# Antibody Fv substitutions against a capsid cement protein

Target, the capsid cement protein of *Pseudoglutamicibacter cumminsii*: MAMNQLYPEARHIAVAAPNAIESGDPVIIGGLAGVAQTTAGKGETVTIWLDGSYELPVSGTPKTGDVVSLKGKTLAVGTGTAFGVVITADQAAGTAEIVPLGAHNPAAVASS

Starting Fv (each chain numbered sequentially, with only binder residues marked VH or VL): VH: QVQLQQSGAELVRPGTSVKISCKASGYYSSYDYIGWVKQRPGHGLEWIGDIAPKLGYTNYNEKFKGKATLTADTSSSTAYMQLSSLTSEDSAVYFCATEYGDKEYWGQGTTLTVSS VL: DIQMTQSSSSFSVSLGDRTTITCKASEDIYGNVAWFQQKPGNAPRLLISGDNTRQTGVPSRFSGSGSGKDYTLSITSLQTEDVATYYCQQFYIYSITFGGGTKLEIK

Predicted starting complex, target first:
């Protein structure tokens, strides 16, 4: 046990919301990419999940293994700030099952 | 090929509401998002918000919260934008847009004129 | 919100010349830029998304470049059909904002 450990597992965390966030929204905060559990205004505490899979709307034509990116407030395959990876897609519904990058978001690591 | 057909021009009085429609055709699946953009004469473009019709997810530009309400009817492949408490600042051309198959499609625009 | 500034509101260019349109973001946008063309009476048309991904049907004389806060649209060998207003757009996280537009005219 590390004496400086605050949480033994970081599956969900409470952080200051970077923007007005609604429950179920994809959220990126630096190197964190997750899904909001709670609704919060900008600067208020929001709880986000860093793991698991989520059904989210995605523009474009997502397929298994694609990286989806946040473009403004919406998810899309292709250019944007990386958010997660597609597990399965429902093209007819315009949705995908996505695993967020969690604490491994490339946007925070800076491209090398 | 996707086509987006918007409802016709509107001339309305201040303080009222208007509902603009955007009907998609040539498309077998729900849209993942329908976006809405405002263009005032002599001004640039402003993003209003977007909606994912099947799931009902909406995202708004904070500037337009309380002004715009986005809804959709998936059975008719139609998205709607309602603008409330209209003022002369709401006079603009409004566009809907969507992305499908890595292409972006735009409606023809709906001109809204708010005059006393 | 991240503001996008297009420094020139309009300028005149000769047919066949190369021209560039610049756009400056108020914050780093990490290549999250798009370029639109709009002719009077029409909806905007997406030309380039991201660093330099041309959309289907966009002539190769259109290209994009830039990084950080500074982005450009380049048009080589200007044609008469290129007379239009050009907008940049940023789509970095949590907002979508457009530049004020740059109108190209033929001398």
């Amino acid at each position: 046990m590390a004496m400086n450990q605050l949480y033994p597992e970081a599956r969900h965390i409470a952080v200051a919301a970077p923007n007005a966030i609604e429950s179920g929204d994809p959220v990126i905060i630096g190197g964190l990419a997750g899904v909001a559990q709670t609704t919060a205004g900008k600067g208020e505490t929001v709880t986000i999940w860093l793991d698991g899979s989520y059904e989210l709307p995605v523009s474009g034509t997502p397929k298994t293994g694609d990286v989806v990116s946040l473009k403004g407030k919406t998810l899309a395959v292709g250019t944007g700030t990386a958010f997660g990876v597609v597990i399965t897609a429902d093209q007819a519904a315009g949705t995908a099952e996505i695993v967020p990058l969690g604490a491994h978001n490339p946007a925070a690591v800076a491209s090398s | 090929q996707v086509q987006l057909q918007q409802s016709g021009a509107e001339l309305v009085r201040p303080g009222t509401s208007v509902k603009i429609s955007c009907k998609a055709s040539g498309y077998y699946s729900s849209y993942d998002y329908i976006g809405w953009v405002k263009q005032r004469p002599g001004h640039g473009l402003e993003w209003i918000g977007d909606i994912a019709p099947k799931l009902g997810y909406t995202n708004y530009n904070e500037k337009f919260k309380g002004k715009a309400t986005l809804t959709a009817d998936t059975s008719s492949s139609t998205a709607y934008m309602q603008l409330s408490s209209l003022t002369s600042e709401d006079s603009a051309v409004y566009f809907c847009a969507t992305e499908y198959g890595d292409k972006e499609y735009w409606g023809q625009g709906t001109t809204l004129t708010v005059s006393s | 919100d991240i503001q996008m500034t297009q420094s020139s509101s309009s300028f005149s260019v000769s047919l066949g010349d190369r021209t560039t349109i610049t756009c400056k973001a108020s914050e780093d946008i990490y290549g999250n830029v798009a370029w639109f063309q709009q002719k009077p009476g029409n909806a905007p048309r997406l030309l380039i998304s991201g660093d330099n991904t041309r959309q289907t049907g966009v002539p190769s004389r259109f290209s994009g470049s830039g990084s950080g806060k500074d982005y450009t649209l380049s048009i080589t060998s200007l044609q008469t059909e290129d007379v239009a207003t050009y907008y940049c757009q940023q789509f970095y996280i949590y907002s979508i904002t457009f530049g004020g537009g740059t109108k190209l005219e033929i001398k």

All structures and outcomes here are computed predictions, not measurements.

## CDR-L3 and the VH loops

VL I93→V shortens a CDR-L3 side chain that rests against target I28, L70 and T81. The calculation strongly disfavors it relative to the starting design. No reliable pose emerges, suggesting that the lost methyl group helps fill this largely nonpolar patch.

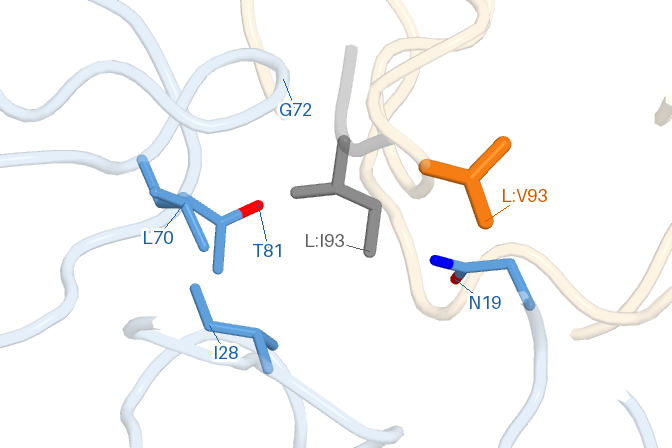
VL I93→V near target I28, L70 and T81, with the old side chain gray, the new one orange and target residues blue. These views use one predicted model apiece and draw its polar contacts as dashes; the discussion ignores those that don't recur across predictions.

VH Y33→V/VL G50→W/VL F91→N replaces a tyrosine on P57 and T74, a glycine grazing T79, and a phenylalanine contacting K71, G72 and T79. The variant scores below the start. In a different pose, VH V33 meets G78 through G80, VL W50 lies on K71, and VL N91 lacks the former backbone hydrogen bond to G72. Relocating aromatic bulk may drive the rearrangement.

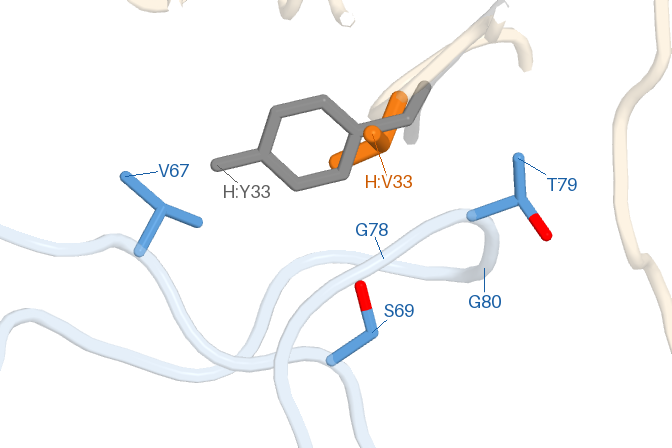
VH Y33→V near target G78, T79 and G80, with the old binder laid onto the new pose.

VH L55→F/VL N32→D/VL I93→V alters contacts with P57 and T95, with G80, and with the I28 patch, respectively. A large predicted loss follows, without a dependable pose. The valine could suffice to explain it, leaving the other substitutions unresolved.

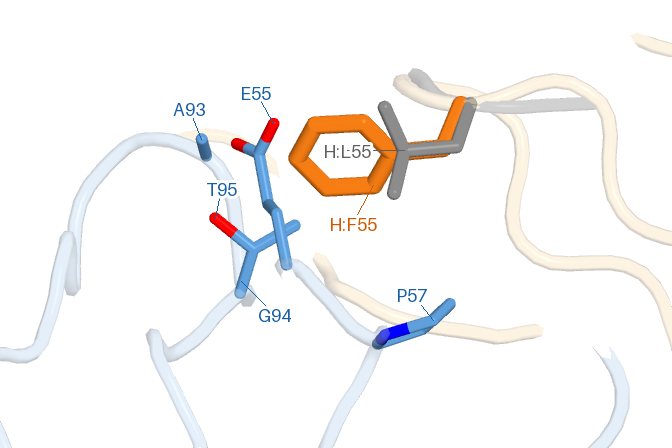
VH L55→F near target P57 and T95, with the variant laid onto the earlier pose.

VH G101→F adds a ring where CDR-H3 brushes T61. It comes out behind in the prediction and cannot be placed confidently. The loop may need glycine's small size or flexibility.

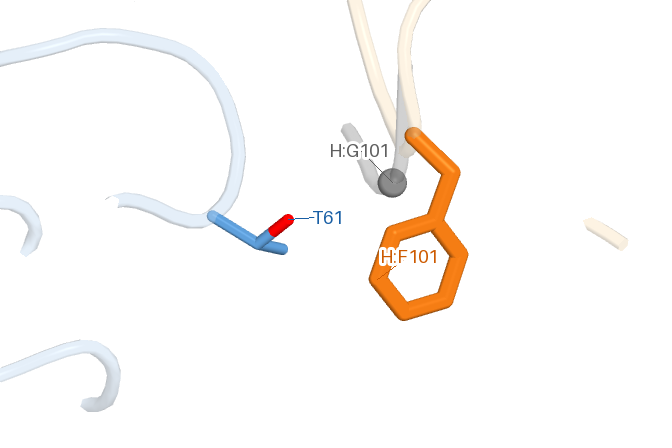
VH G101→F beside target T61.

VL S95→N enlarges a CDR-L3 residue in marginal contact with G72. It is computed to be highly unfavorable, with no trustworthy pose. So faint a contact does not explain the result.

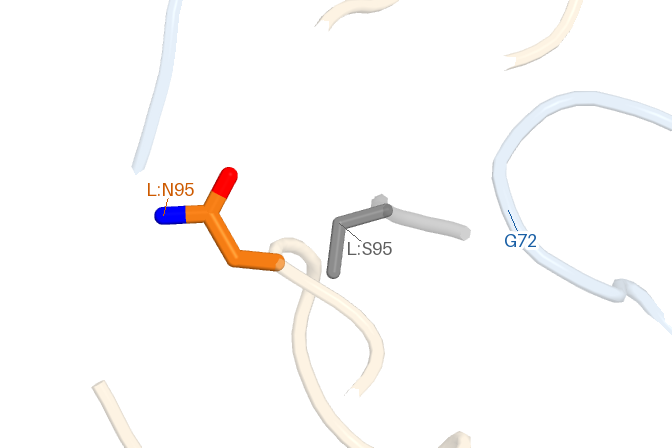
VL S95→N beside target G72.

VH Y33→F/VH A52→L/VL Y94→G changes two residues on P57 and removes a tyrosine that covers P18 and N19 and hydrogen-bonds to the I28 and G72 backbones. The variant scores far above the start and becomes the best design so far. In a shifted pose, VH F33 packs against S59 and bonds to it through its backbone, VH L52 meets P57, and VL G94 makes little contact. Salt bridges appear from VH K65 to E22 and from VL E27 to K42. Shedding the VL ring may let the Fv resettle, although no substitution is isolated here.

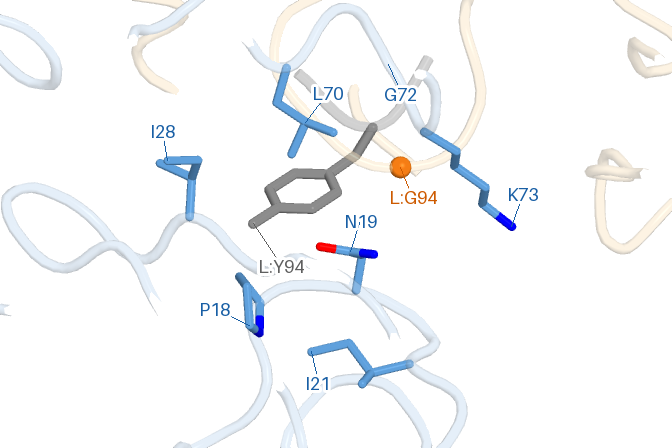
VL Y94→G among target P18, N19, I28 and G72.

VH K54→I/VL F91→Y/VL Y92→M exchanges residues lying, respectively, on A92, on K71, T79 and G80, and on I28. It falls far behind the best design so far in the prediction. Without a reliable pose, the cause cannot be assigned.

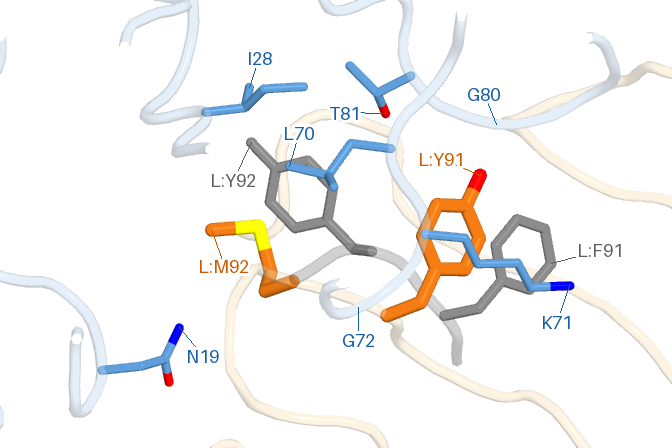
VL F91→Y/VL Y92→M near target I28, K71 and G80.

## CDR-H1 and the target's S59–T61 segment

VH Y31→K/VH L55→N/VL F91→Y replaces a ring on G60 and Q91, a leucine on P57 and T95, and the phenylalanine on K71. The calculation favors the combination, and all three substitutions carry forward. VH K31 keeps the backbone bond to G60, adds one to S59 and reaches T61. VH N55 hydrogen-bonds to the A93 and G94 backbones, while VL Y91 retains K71 and G72. An amide suits exposed backbone, which may contribute to the joint gain.

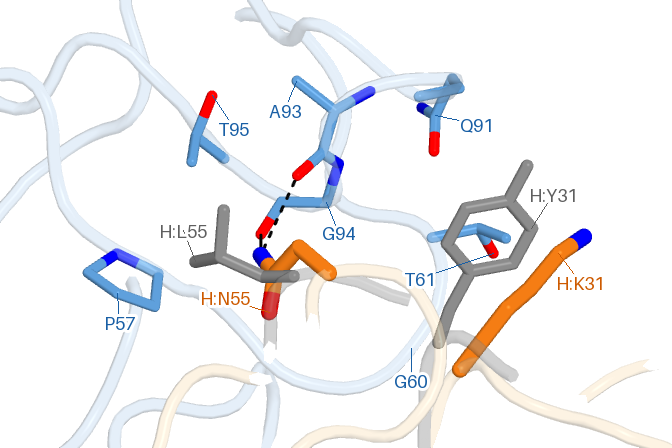
VH Y31→K/VH L55→N near target G60, T61, A93 and G94.

VH D32→Y replaces an aspartate hydrogen-bonded to S59. The result is a predicted gain, making this the best design so far. The ring lies against G60, and both VH N59 and VH Y60 regain hydrogen bonds with K73. Glycine leaves the target backbone accessible, plausibly suiting a flat aromatic partner.

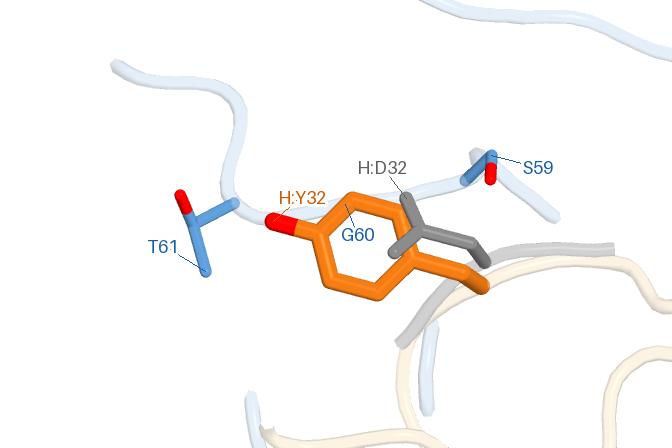
VH D32→Y beside target S59, G60 and T61.

VH K31→L/VH Y32→N/VL N32→L changes both residues over G60 and an asparagine now bonded to T81. It is strongly disfavored by the calculation. VH L31 keeps G60 but loses T61, VH N32 trades G60 packing for a bond to S59, and VL L32 only skims T81. Reduced packing and leucine's inability to replace the amide bond probably both matter.

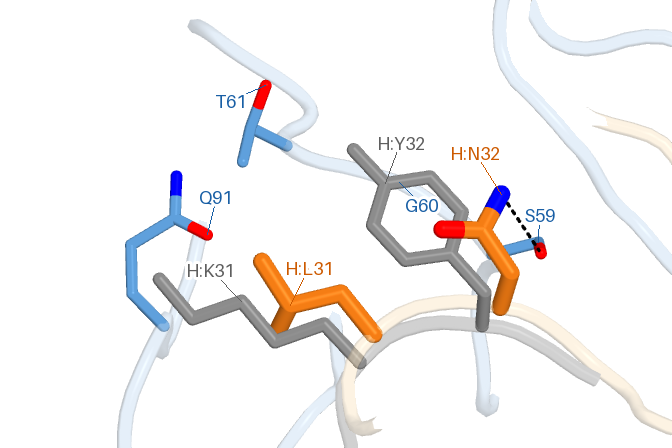
VH K31→L/VH Y32→N near target S59, G60 and T61.

VH Y32→L/VH F33→L/VL Y30→R removes rings from G60, from S59 and T74, and from V109. The variant scores below the best design so far. VH L32 makes scant contact, VH L33 keeps T74 and its backbone bond but no longer packs against S59, and VL R30 turns to G30. The replacements seem to cover these surfaces less well.

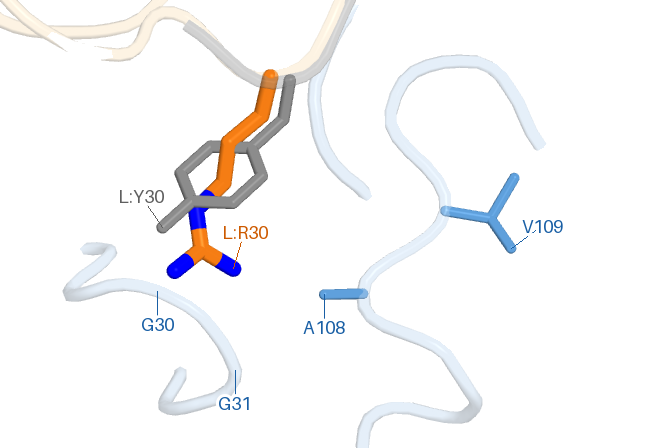
VL Y30→R near target G30 and V109.

## The VL loops and neighboring VH contacts

VL G94→L restores bulk where glycine lightly touches N19, G72 and K73. The predicted loss is large. Leucine contacts N19, I21 and K73 and forms a backbone bond with G72, but VH N59 and VH Y60 lose their bonds to K73. Local packing apparently comes at the expense of that network.

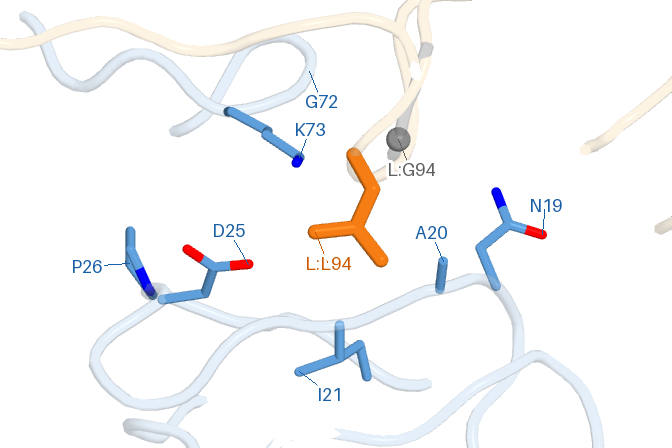
VL G94→L among target N19, I21, G72 and K73.

VH Y32→N/VH Y57→K/VL D51→A replaces rings on G60 and P57 and an aspartate bonded to S112. It comes out far behind in the prediction. VH K57 still meets P57, but the G60 packing, the S112 bond and both K73 bonds disappear. New contacts elsewhere, including VH E99 with T79, seem insufficient to compensate.

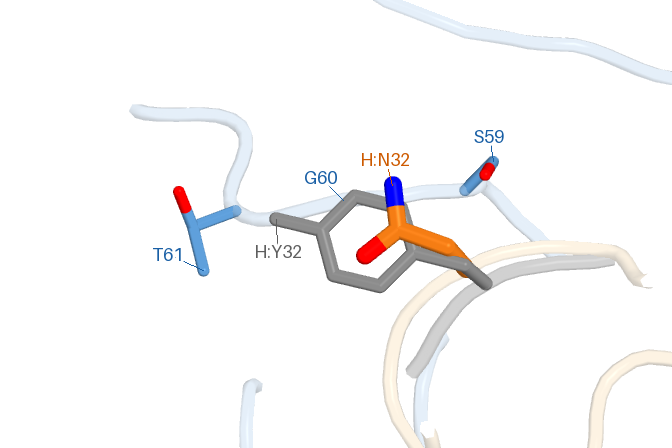
VH Y32→N beside target S59, G60 and T61.

VL G31→V/VL N32→R/VL Y92→R alters a glycine near S112, the amide bonded to T81, and a tyrosine that covers I28 and bonds to the G30 backbone. The set is computed to be very unfavorable. The pose shifts, with VL V31 on S111 and VL R32 bonding to T81, A107 and A110, while VL R92 scarcely reaches G30. Losing the tyrosine may outweigh the added bonds.

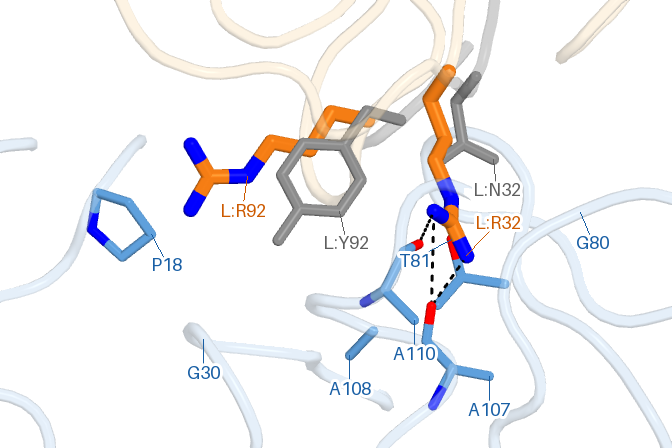
VL N32→R/VL Y92→R near target G30, T81, A107 and A110.

VL Y92→L changes only that partner of I28 and G30. It scores far below the best design so far. Leucine keeps neither contact, and the two VH bonds to K73 also vanish. The site likely needs tyrosine's reach and hydroxyl, beyond simple hydrophobicity.

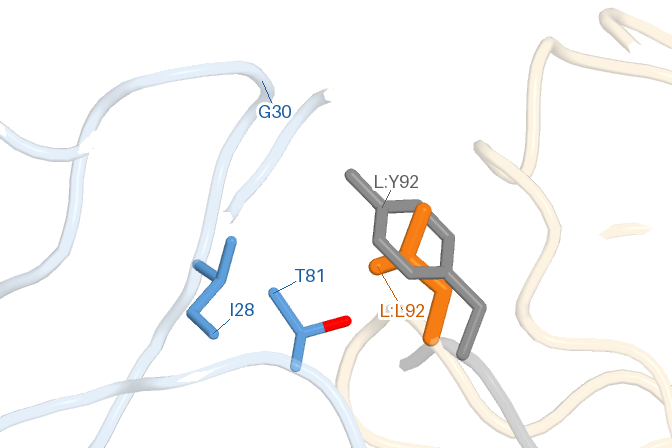
VL Y92→L near target I28, G30 and T81.

VH Y57→W/VL Y30→L/VL N32→S changes the partners of P57, V109 and T81. The calculation disfavors it. Tryptophan stays on P57, but the smaller VL residues make only glancing contacts, and VL Y92 loses I28 and G30. CDR-L1 may help position that tyrosine.

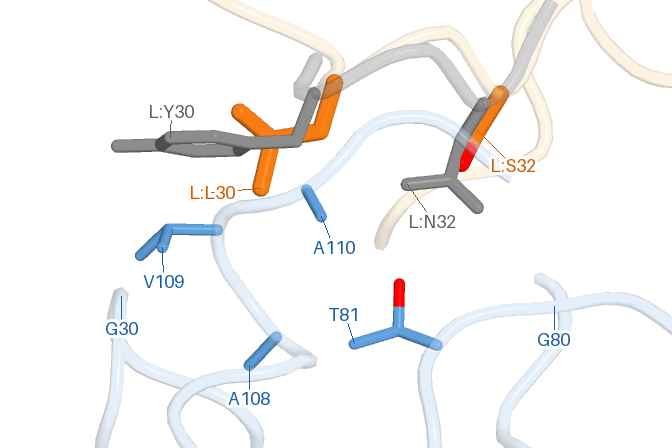
VL Y30→L/VL N32→S near target G30, T81 and V109.

## CDR-H2 at target P57 and K73

VH L52→A returns the leucine on P57 to its starting identity. This brings a large predicted loss. Alanine has no steady contact, and the bonds from VH N55 to G94 and VH N59 to K73 are lost. Leucine's bulk appears to seat the loop, suggesting that it contributed to the earlier joint gain.

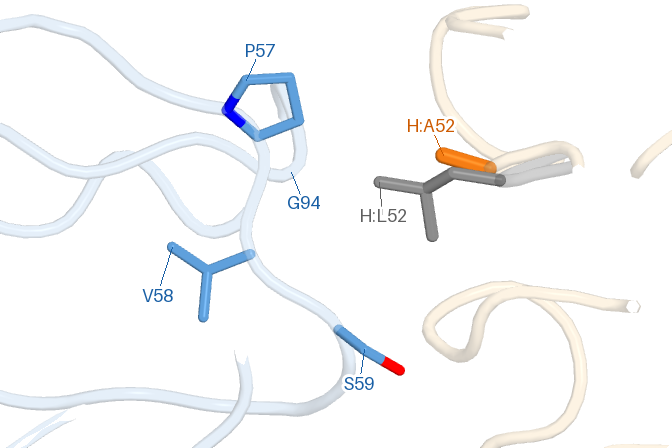
VH L52→A near target P57, S59 and G94.

VH N55→Y/VH N59→R/VL E27→S replaces two amides bonded to target backbone, at A93 and G94 and at K73, plus the glutamate paired with K42. The variant is heavily disfavored by the calculation, and its pose is uncertain. Lost polar pairings or repulsion between arginine and K73 could be responsible.

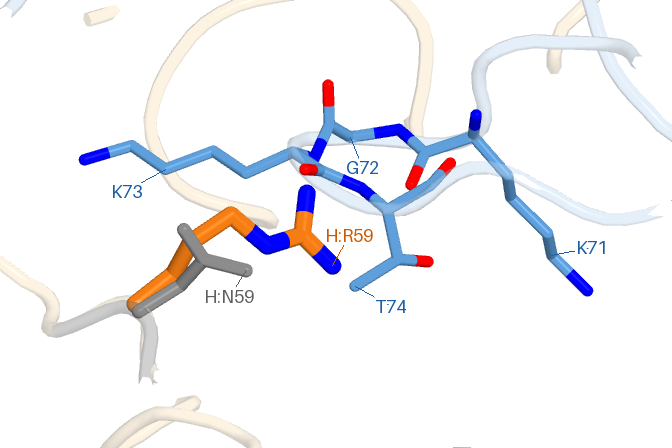
VH N59→R near target K73 and T74, with the variant laid onto the earlier pose.

## The whole interface

The best design overall carries VH Y31→K/D32→Y/Y33→F/A52→L/L55→N and VL F91→Y/Y94→G. It scores far above the start, and its predicted interface is confident.

Final sequence: VH: QVQLQQSGAELVRPGTSVKISCKASGYYSSKYFIGWVKQRPGHGLEWIGDILPKNGYTNYNEKFKGKATLTADTSSSTAYMQLSSLTSEDSAVYFCATEYGDKEYWGQGTTLTVSS VL: DIQMTQSSSSFSVSLGDRTTITCKASEDIYGNVAWFQQKPGNAPRLLISGDNTRQTGVPSRFSGSGSGKDYTLSITSLQTEDVATYYCQQYYIGSITFGGGTKLEIK

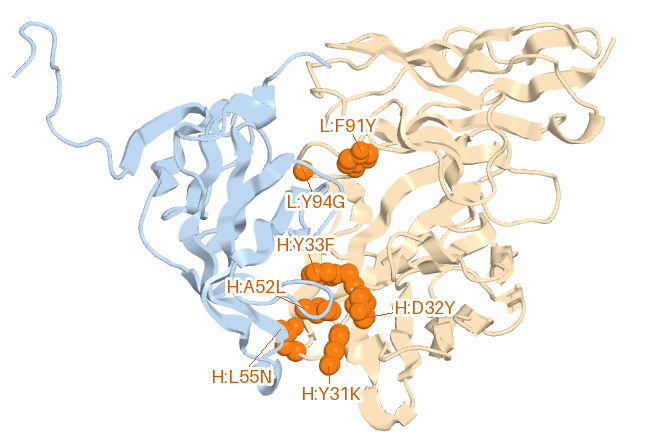
The final complex, with the target pale blue, the binder pale orange and side chains that differ from the start as orange spheres.

In VH, the predictions favor aromatic residues at 32 and 33 against target G60, S59 and T74, alongside backbone hydrogen bonds from 31 and 33. They also favor leucine at VH 52 on P57 and asparagines at VH 55 and 59 facing target backbone. In VL, they favor tyrosine at 92 and isoleucine at 93 around I28, glycine at 94, rings at 30 and 91 on V109 and K71, and an amide at 32 for T81. Salt bridges to E22, K42 and K71 complete the modeled interface.

Single substitutions support the choices at VH 32 and 52 and VL 92, 93 and 94; the other preferences rest on combined changes. The predictions disfavor added bulk at VH 101 and VL 94 or 95, and smaller side chains at VH 52 and VL 92 or 93. New contacts that come at the cost of both VH hydrogen bonds to K73 are likewise disfavored.